Side-chain choices for a minibinder against a Methanolobus enzyme

The binder covered a surface of helices and loops on the probable molybdenum cofactor guanylyltransferase from Methanolobus, spanning a hydrophobic patch near the amino terminus and a more polar stretch rich in acidic side chains. All interfaces described here were computer models, and the effects on binding were predicted from them rather than measured.

Target sequence: MNTEVNAEEVSYDFISTFQRDLPVTRSSILLAGGLGTRLNGYEKALLPLEEGTFIENTLQVLESVSDEVVVSFRDEEQLDLFREYVCGKETVIDKLRNIGPLGGMLEGFKKASGEYVFVVACDMPYLNGELINLLFERLEGHDAVLPVNSSGQKEPLHAVYRRKPMLSETKRCVGEGLRSVMAPVSALDDVLFLESEEISKIDKDLLSFTNINTARDMDMLGKDKPR

Starting binder sequence: MLPEEYREVFARFEPEEFFAYLDNQLEELENIKRENIDKFSGEEREAWMRALLKESMVVRRIMRLFKQYLKEEEEAAQ

Co-folded model of the target and the binder:
Amino acid sequence: MNTEVNAEEVSYDFISTFQRDLPVTRSSILLAGGLGTRLNGYEKALLPLEEGTFIENTLQVLESVSDEVVVSFRDEEQLDLFREYVCGKETVIDKLRNIGPLGGMLEGFKKASGEYVFVVACDMPYLNGELINLLFERLEGHDAVLPVNSSGQKEPLHAVYRRKPMLSETKRCVGEGLRSVMAPVSALDDVLFLESEEISKIDKDLLSFTNINTARDMDMLGKDKPR
Amino acid sequence: MLPEEYREVFARFEPEEFFAYLDNQLEELENIKRENIDKFSGEEREAWMRALLKESMVVRRIMRLFKQYLKEEEEAAQ
């Protein structure tokens, strides 16, 4: 038992040398560039919350669970609108127009350096860091882990992937003109589906998969109060 | 799994004290950001912010690994 060494003294030495020893293992890709990211012409991710904006709180969660975060935008105009919120962060822009989420996924997977990659759409306000950690942990030995929500639907845009096989299949699917996110997922050799019963042990009401779709949903975030 | 040298270091910390120390490091980085960000603009601000983010991500990674260590120690004690 070490009774005289305080945490500050040991921690400082450890932190000062830590980054040299471990490569980036976990990356997150935040897909900000989809059509579903706007409501009535408004970028949902710029909604103010009690503290900060939706995008700032989302990035904080992703930064707590991964070694690298990449934000994917549809174009330079969108990036410019978010610039103050993503200053110093890694960003990519779609190269191909109007191909849906696969466009941002392609550029995100090309930029990410981690072996394991979490992909999430920018319309899920209640991300749960413990659930994301579980997804990363369960990915070992598989090509992907996809949660299954309470309606039995798979959530490929709240899921973890092995970077290399998923990049390869995403690139192939984009080159073939396919647009479904499940197209590259279906081509992976080993996909684990995480059932809602297991998820509910961490995220009881499955709030992680809640999407912002309406003006009323925006009001529930405590920002616009219509009455 | 965690490398043995990290386990040896982690074993020396009292968990509540180490988490408090790591939280203080993140808060200090945030204060440094708030106090100084207006002194930079354009590409200089981007580079400066990138450096701060890298430091905070190292601290967050250590927190994640320490939580993993504690979980594995608890399981081994059963």

The 78-residue binder made most of its contacts through its third helix. Each variant was built from the best design so far, the incumbent, and compared with it. Residues belong to the binder unless assigned to the target.

The first variant changed Arg61 to Phe. This third-helix arginine had touched target Phe18 and Leu22, hydrogen-bonded to the backbone of target Pro23 and formed a salt bridge with target Asp67. With phenylalanine in place, the binder was predicted to underperform the incumbent. No reliable pose emerged, probably because the ring could replace neither polar interaction.

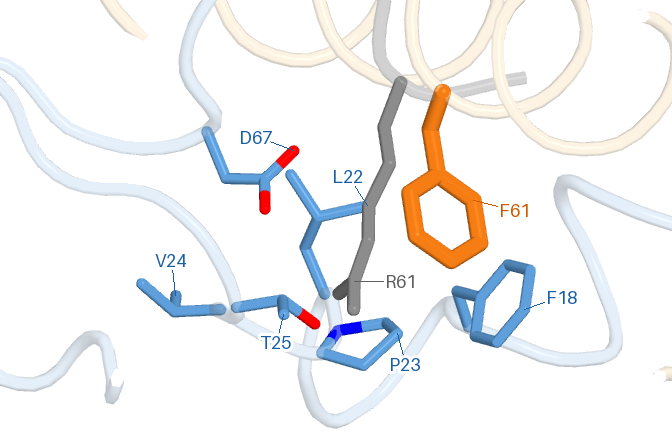
Arg61 to Phe near target Phe18, Leu22, Pro23 and Asp67, with the old side chain gray, the new one orange and target residues blue. In every panel, a dashed line is a polar contact in that particular model; some don't hold up in repeat predictions, and the text doesn't count them.

The next variant combined Arg50 to Glu with Val58 to Phe, both in the third helix. Arg50 had rested on target Gly88 and paired with target Glu90, while Val58 had touched target Phe18 and Gln19. The computed binding verdict was unfavorable. The binder could not be placed with confidence; repulsion between Glu50 and target Glu90 was plausible, although this pair alone could not assign blame.

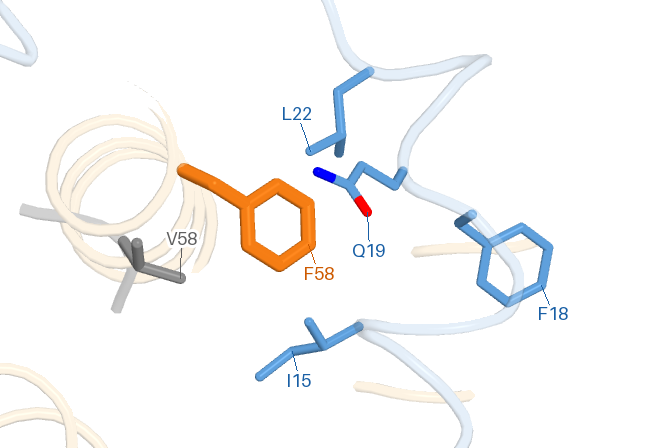
Val58 to Phe beside target Ile15, Phe18, Gln19 and Leu22.

Ile62 to Met altered a third-helix residue lying against target Phe14, Ile15 and Phe18. The mutation was predicted to preserve affinity, and the incumbent stayed. Methionine kept target Phe14 and Ile15 but lost target Phe18, suggesting some latitude in how this hydrophobic surface was covered.

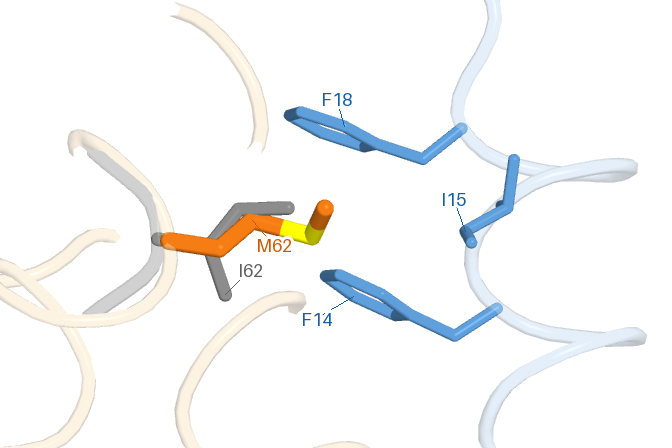
Ile62 to Met beside target Phe14, Ile15 and Phe18.

Phe18 to Trp, in the binder's second helix, accompanied Glu46 to Arg in the third. Binder Phe18 had only grazed target Ser11, whereas Glu46 had contacted target Cys87 and hydrogen-bonded to the backbone of target Gly88. Predicted binding was far worse, with no dependable pose. Losing that hydrogen bond may have mattered, though the larger ring could also have contributed.

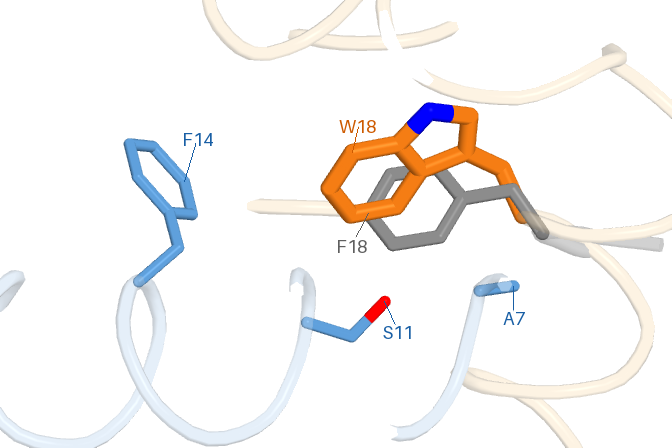
Binder Phe18 to Trp, overlaid on the earlier pose, near target Ala7, Ser11 and Phe14.

Binder Phe18 to Leu and Glu46 to Leu revisited the same contacts, at target Ser11 and target Cys87 and Gly88 respectively. With both leucines, the binder was predicted to fall far behind the incumbent. Its placement was again uncertain. Leucine, like arginine, lacks a side-chain hydrogen-bond acceptor, which suggested a shared cause at position 46.

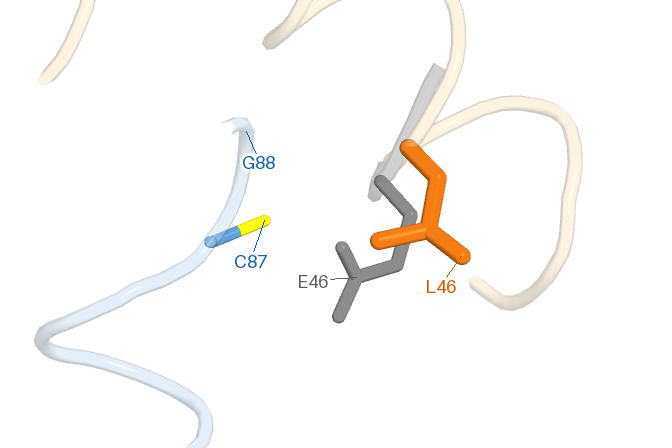
Glu46 to Leu beside target Cys87 and Gly88.

Val58 to Phe was then made alone, at the contact with target Phe18 and Gln19. The computed verdict was favorable, and this variant became the incumbent. In a shifted pose, the ring also reached target Ile15 and Arg20, and Tyr6 gained a hydrogen bond to the backbone of target Gln19, although the first helix lost contacts with target Phe14. The larger side chain probably buried more nonpolar surface. This result also implicated Arg50 to Glu in the earlier pair.

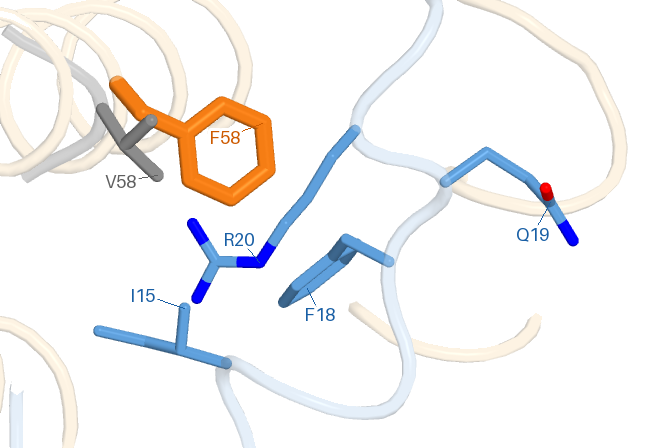
Val58 to Phe among target Ile15, Phe18, Gln19 and Arg20.

Arg50 to Pro came with Arg60 to Lys, also in the third helix. Arg50 had bridged to target Glu90, while Arg60 had only brushed target Glu63 and Ser64. The pair was predicted to reduce affinity greatly. No convincing pose remained, plausibly because proline both removed the charge and disturbed the helix.

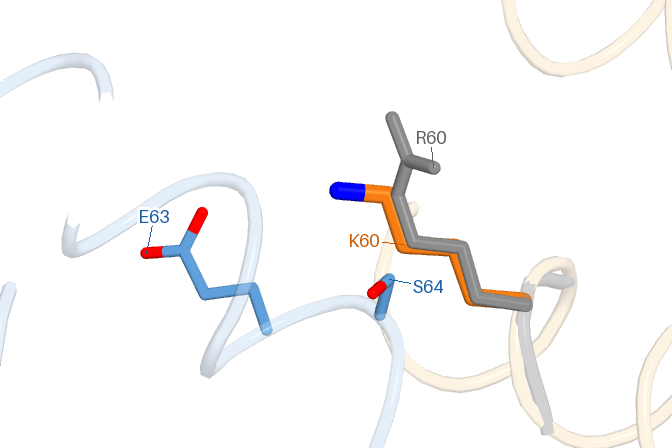
Arg60 to Lys, overlaid on the earlier pose, near target Glu63 and Ser64.

Arg50 to Glu and Phe58 to Val replaced the partner of target Glu90 and the ring lying on target Phe18 and its neighbors. Modelled binding was far worse, and the pose was unresolved. The likely cost was like charges facing each other, compounded by reduced packing.

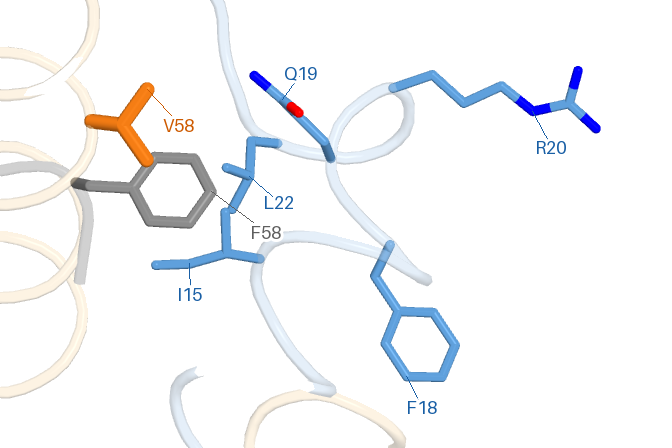
Phe58 to Val near target Ile15, Phe18, Gln19 and Arg20.

Trp48 to Phe and Glu55 to Ala both lay in the third helix. Trp48 had no consistent target contact, and Glu55 had formed a salt bridge with target Arg20. The variant was predicted to match the incumbent and was not kept. Neither new residue engaged the target steadily, and the pose moved. The bridge seemed dispensable, or was offset by new packing elsewhere.

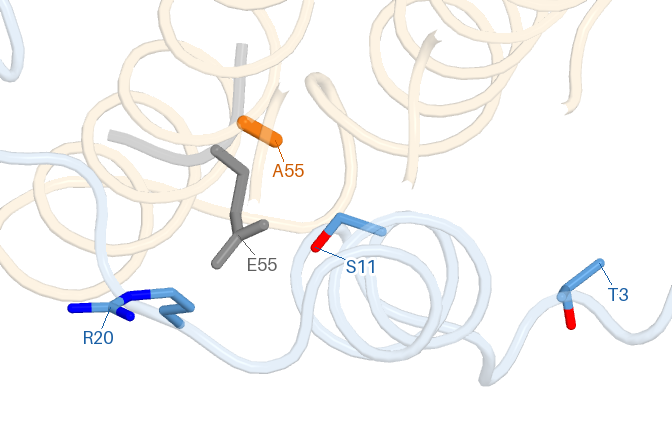
Glu55 to Ala with target Thr3, Ser11 and Arg20.

Phe58 to Gln and Ile62 to Met changed two residues that had both touched target Ile15 and Phe18. The predicted effect on binding was unfavorable. In an altered pose, Gln58 contacted only target Gln19, with a backbone hydrogen bond, while Met62 met target Phe18 and Gln19. The polar contact probably did not repay the lost aromatic packing.

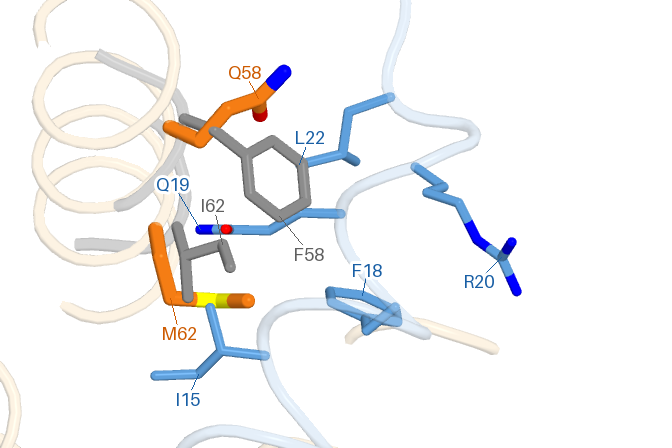
Phe58 to Gln and Ile62 to Met near target Ile15, Phe18, Gln19 and Arg20.

Phe13 to Leu changed a residue in the loop after the first helix that had leaned on target Phe14. It was predicted to preserve affinity, leaving the incumbent in place. The pose shifted and leucine made no lasting contact, so this ring appeared to contribute little.

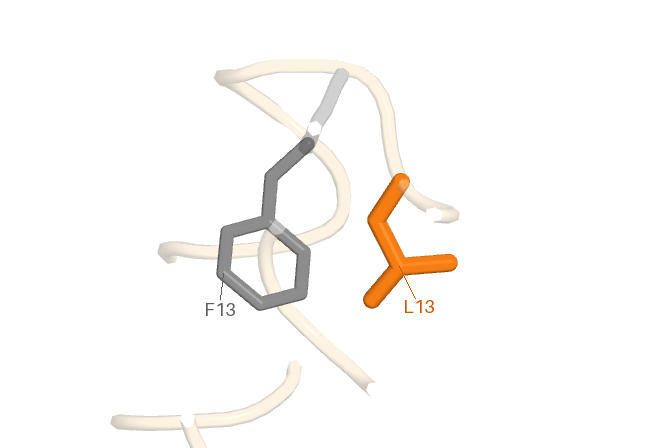
Phe13 to Leu, with the old binder overlaid on the new pose.

Glu55 to Leu and Ile62 to Lys replaced the partner of target Arg20 and a residue touching target Ile15 and Phe18. Under these mutations, predicted binding was far worse, without a trustworthy pose. Since an earlier variant had tolerated losing Glu55, a lysine charge against the hydrophobic patch was the likelier cause, though it was not isolated.

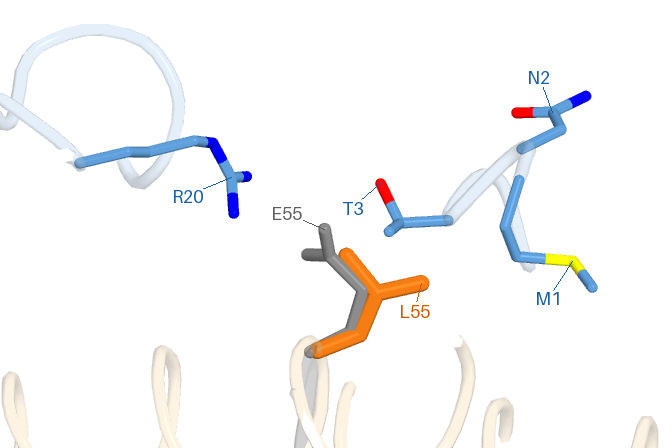
Glu55 to Leu, overlaid on the earlier pose, near target Met1, Asn2, Thr3 and Arg20.

Glu46 to Phe changed only the residue that touched target Cys87 and bonded to the backbone of target Gly88. With it, the binder was predicted to underperform the incumbent by a wide margin. The ring lay against target Arg83 and Cys87 but made no hydrogen bond. Packing apparently could not replace that bond, consistent with both earlier variants at this position.

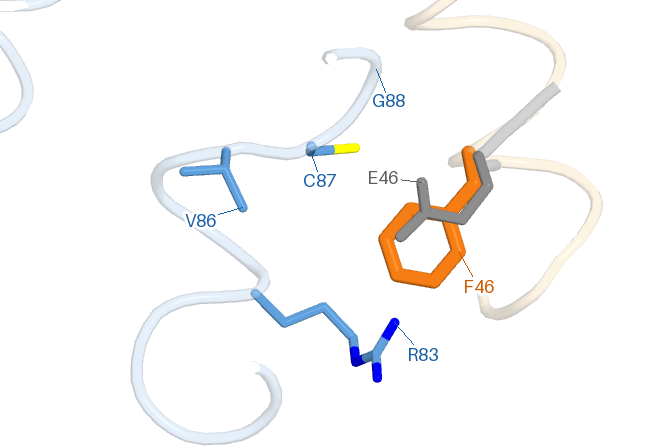
Glu46 to Phe beside target Arg83, Val86, Cys87 and Gly88.

Phe58 to Asp and Ile62 to Leu returned to the residues covering target Ile15 and Phe18. The computed verdict was unfavorable. The binder shifted, leaving Asp58 against target Gln19 alone and Leu62 against target Phe14 and Ile15. A short, charged side chain was probably a poor substitute for the ring.

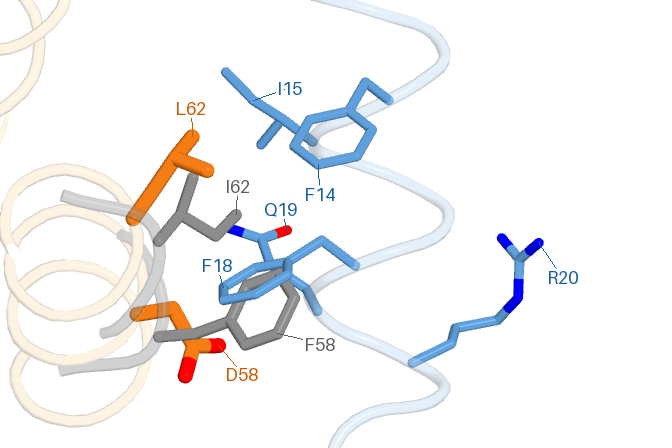
Phe58 to Asp and Ile62 to Leu near target Phe14, Ile15, Phe18 and Gln19.

Arg50 to Val and Phe58 to Asn altered the contacts with target Glu90 and with the patch around target Phe18. Together they were predicted to reduce affinity sharply. No clear pose was found, perhaps because two separate anchors had gone at once.

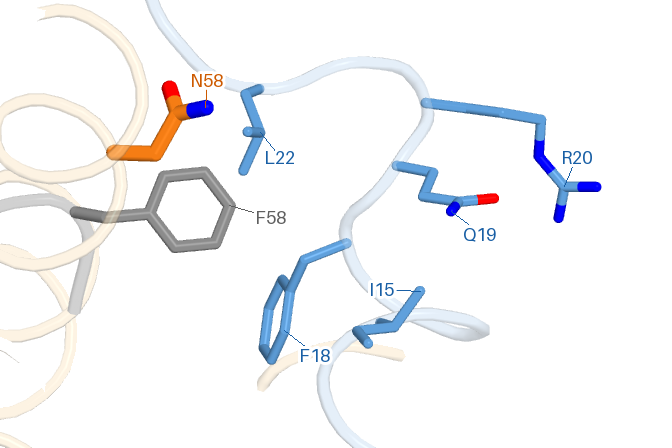
Phe58 to Asn near target Ile15, Phe18, Gln19 and Arg20.

Arg12 to Gln, in the first helix, was paired with Arg60 to Lys. Arg12 had made no regular target contact, and Arg60 had skimmed target Glu63 and Ser64. Predicted binding was better, and both mutations passed into the incumbent. Gln12 still lacked a steady partner, and Lys60 only grazed target Gln60, Glu63 and Ser64. Elsewhere, Tyr21 reached target Val10 and Lys71 formed a salt bridge with target Glu137. The mutated residues' own contacts did not explain the gain.

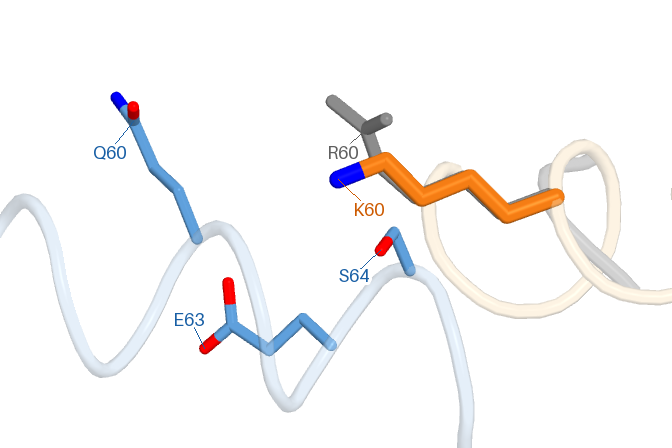
Arg60 to Lys near target Gln60, Glu63 and Ser64.

Arg50 to Leu and Phe58 to Ile placed aliphatic side chains at the sites touching target Glu90 and target Phe18. This binder was predicted to trail the incumbent badly, and its pose was uncertain. Hydrophobicity alone seemed unable to stand in for a salt bridge and a broad ring.

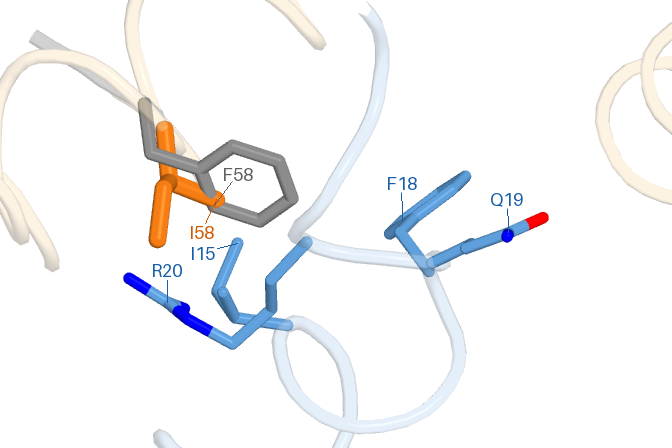
Phe58 to Ile, overlaid on the earlier pose, near target Ile15, Phe18, Gln19 and Arg20.

Leu53 to Tyr accompanied Ile62 to His in the third helix. Leu53 had lain against target Glu63 and Lys89, and Ile62 against target Ile15 and Phe18. The computed verdict was favorable, making this variant the incumbent. Tyr53 kept both contacts and added a hydrogen bond to target Glu63, while His62 retained only target Phe18. Elsewhere, Glu5 gained a hydrogen bond to target Gln19, and Phe58 lost target Ile15. The tyrosine hydroxyl plausibly suited its acidic neighbor, but neither mutation was tested alone.

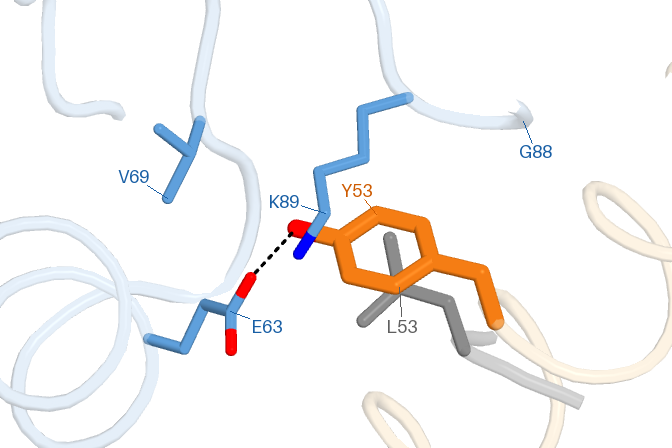
Leu53 to Tyr among target Glu63, Val69, Gly88 and Lys89.

That variant was the best overall, carrying Arg12 to Gln, Leu53 to Tyr, Val58 to Phe, Arg60 to Lys and Ile62 to His. Its interface was modelled with confidence, and it was predicted to bind far better than the starting design.

Final binder sequence: MLPEEYREVFAQFEPEEFFAYLDNQLEELENIKRENIDKFSGEEREAWMRALYKESMFVKRHMRLFKQYLKEEEEAAQ

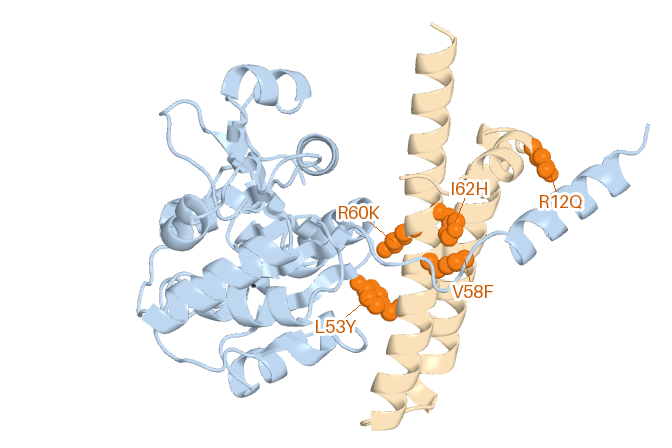
The whole final complex, with the target pale blue, the binder pale orange and side chains that differ from the start as orange spheres.

The predictions favored a third helix that matched each part of the target with suitable chemistry. The polar loops called for Glu46 at the backbone of target Gly88, Arg50 at target Glu90, and Arg61 at target Asp67 and the backbone of target Pro23. The patch around target Phe18 favored a large aromatic side chain at position 58. Tyr53 with His62, and Gln12 with Lys60, were supported only as pairs, while positions 13, 48 and 55 tolerated some change. The models argued against trading the polar anchors for hydrophobic residues, putting an acid or proline at position 50, or using a smaller or polar residue at position 58, and, less certainly, against lysine at position 62.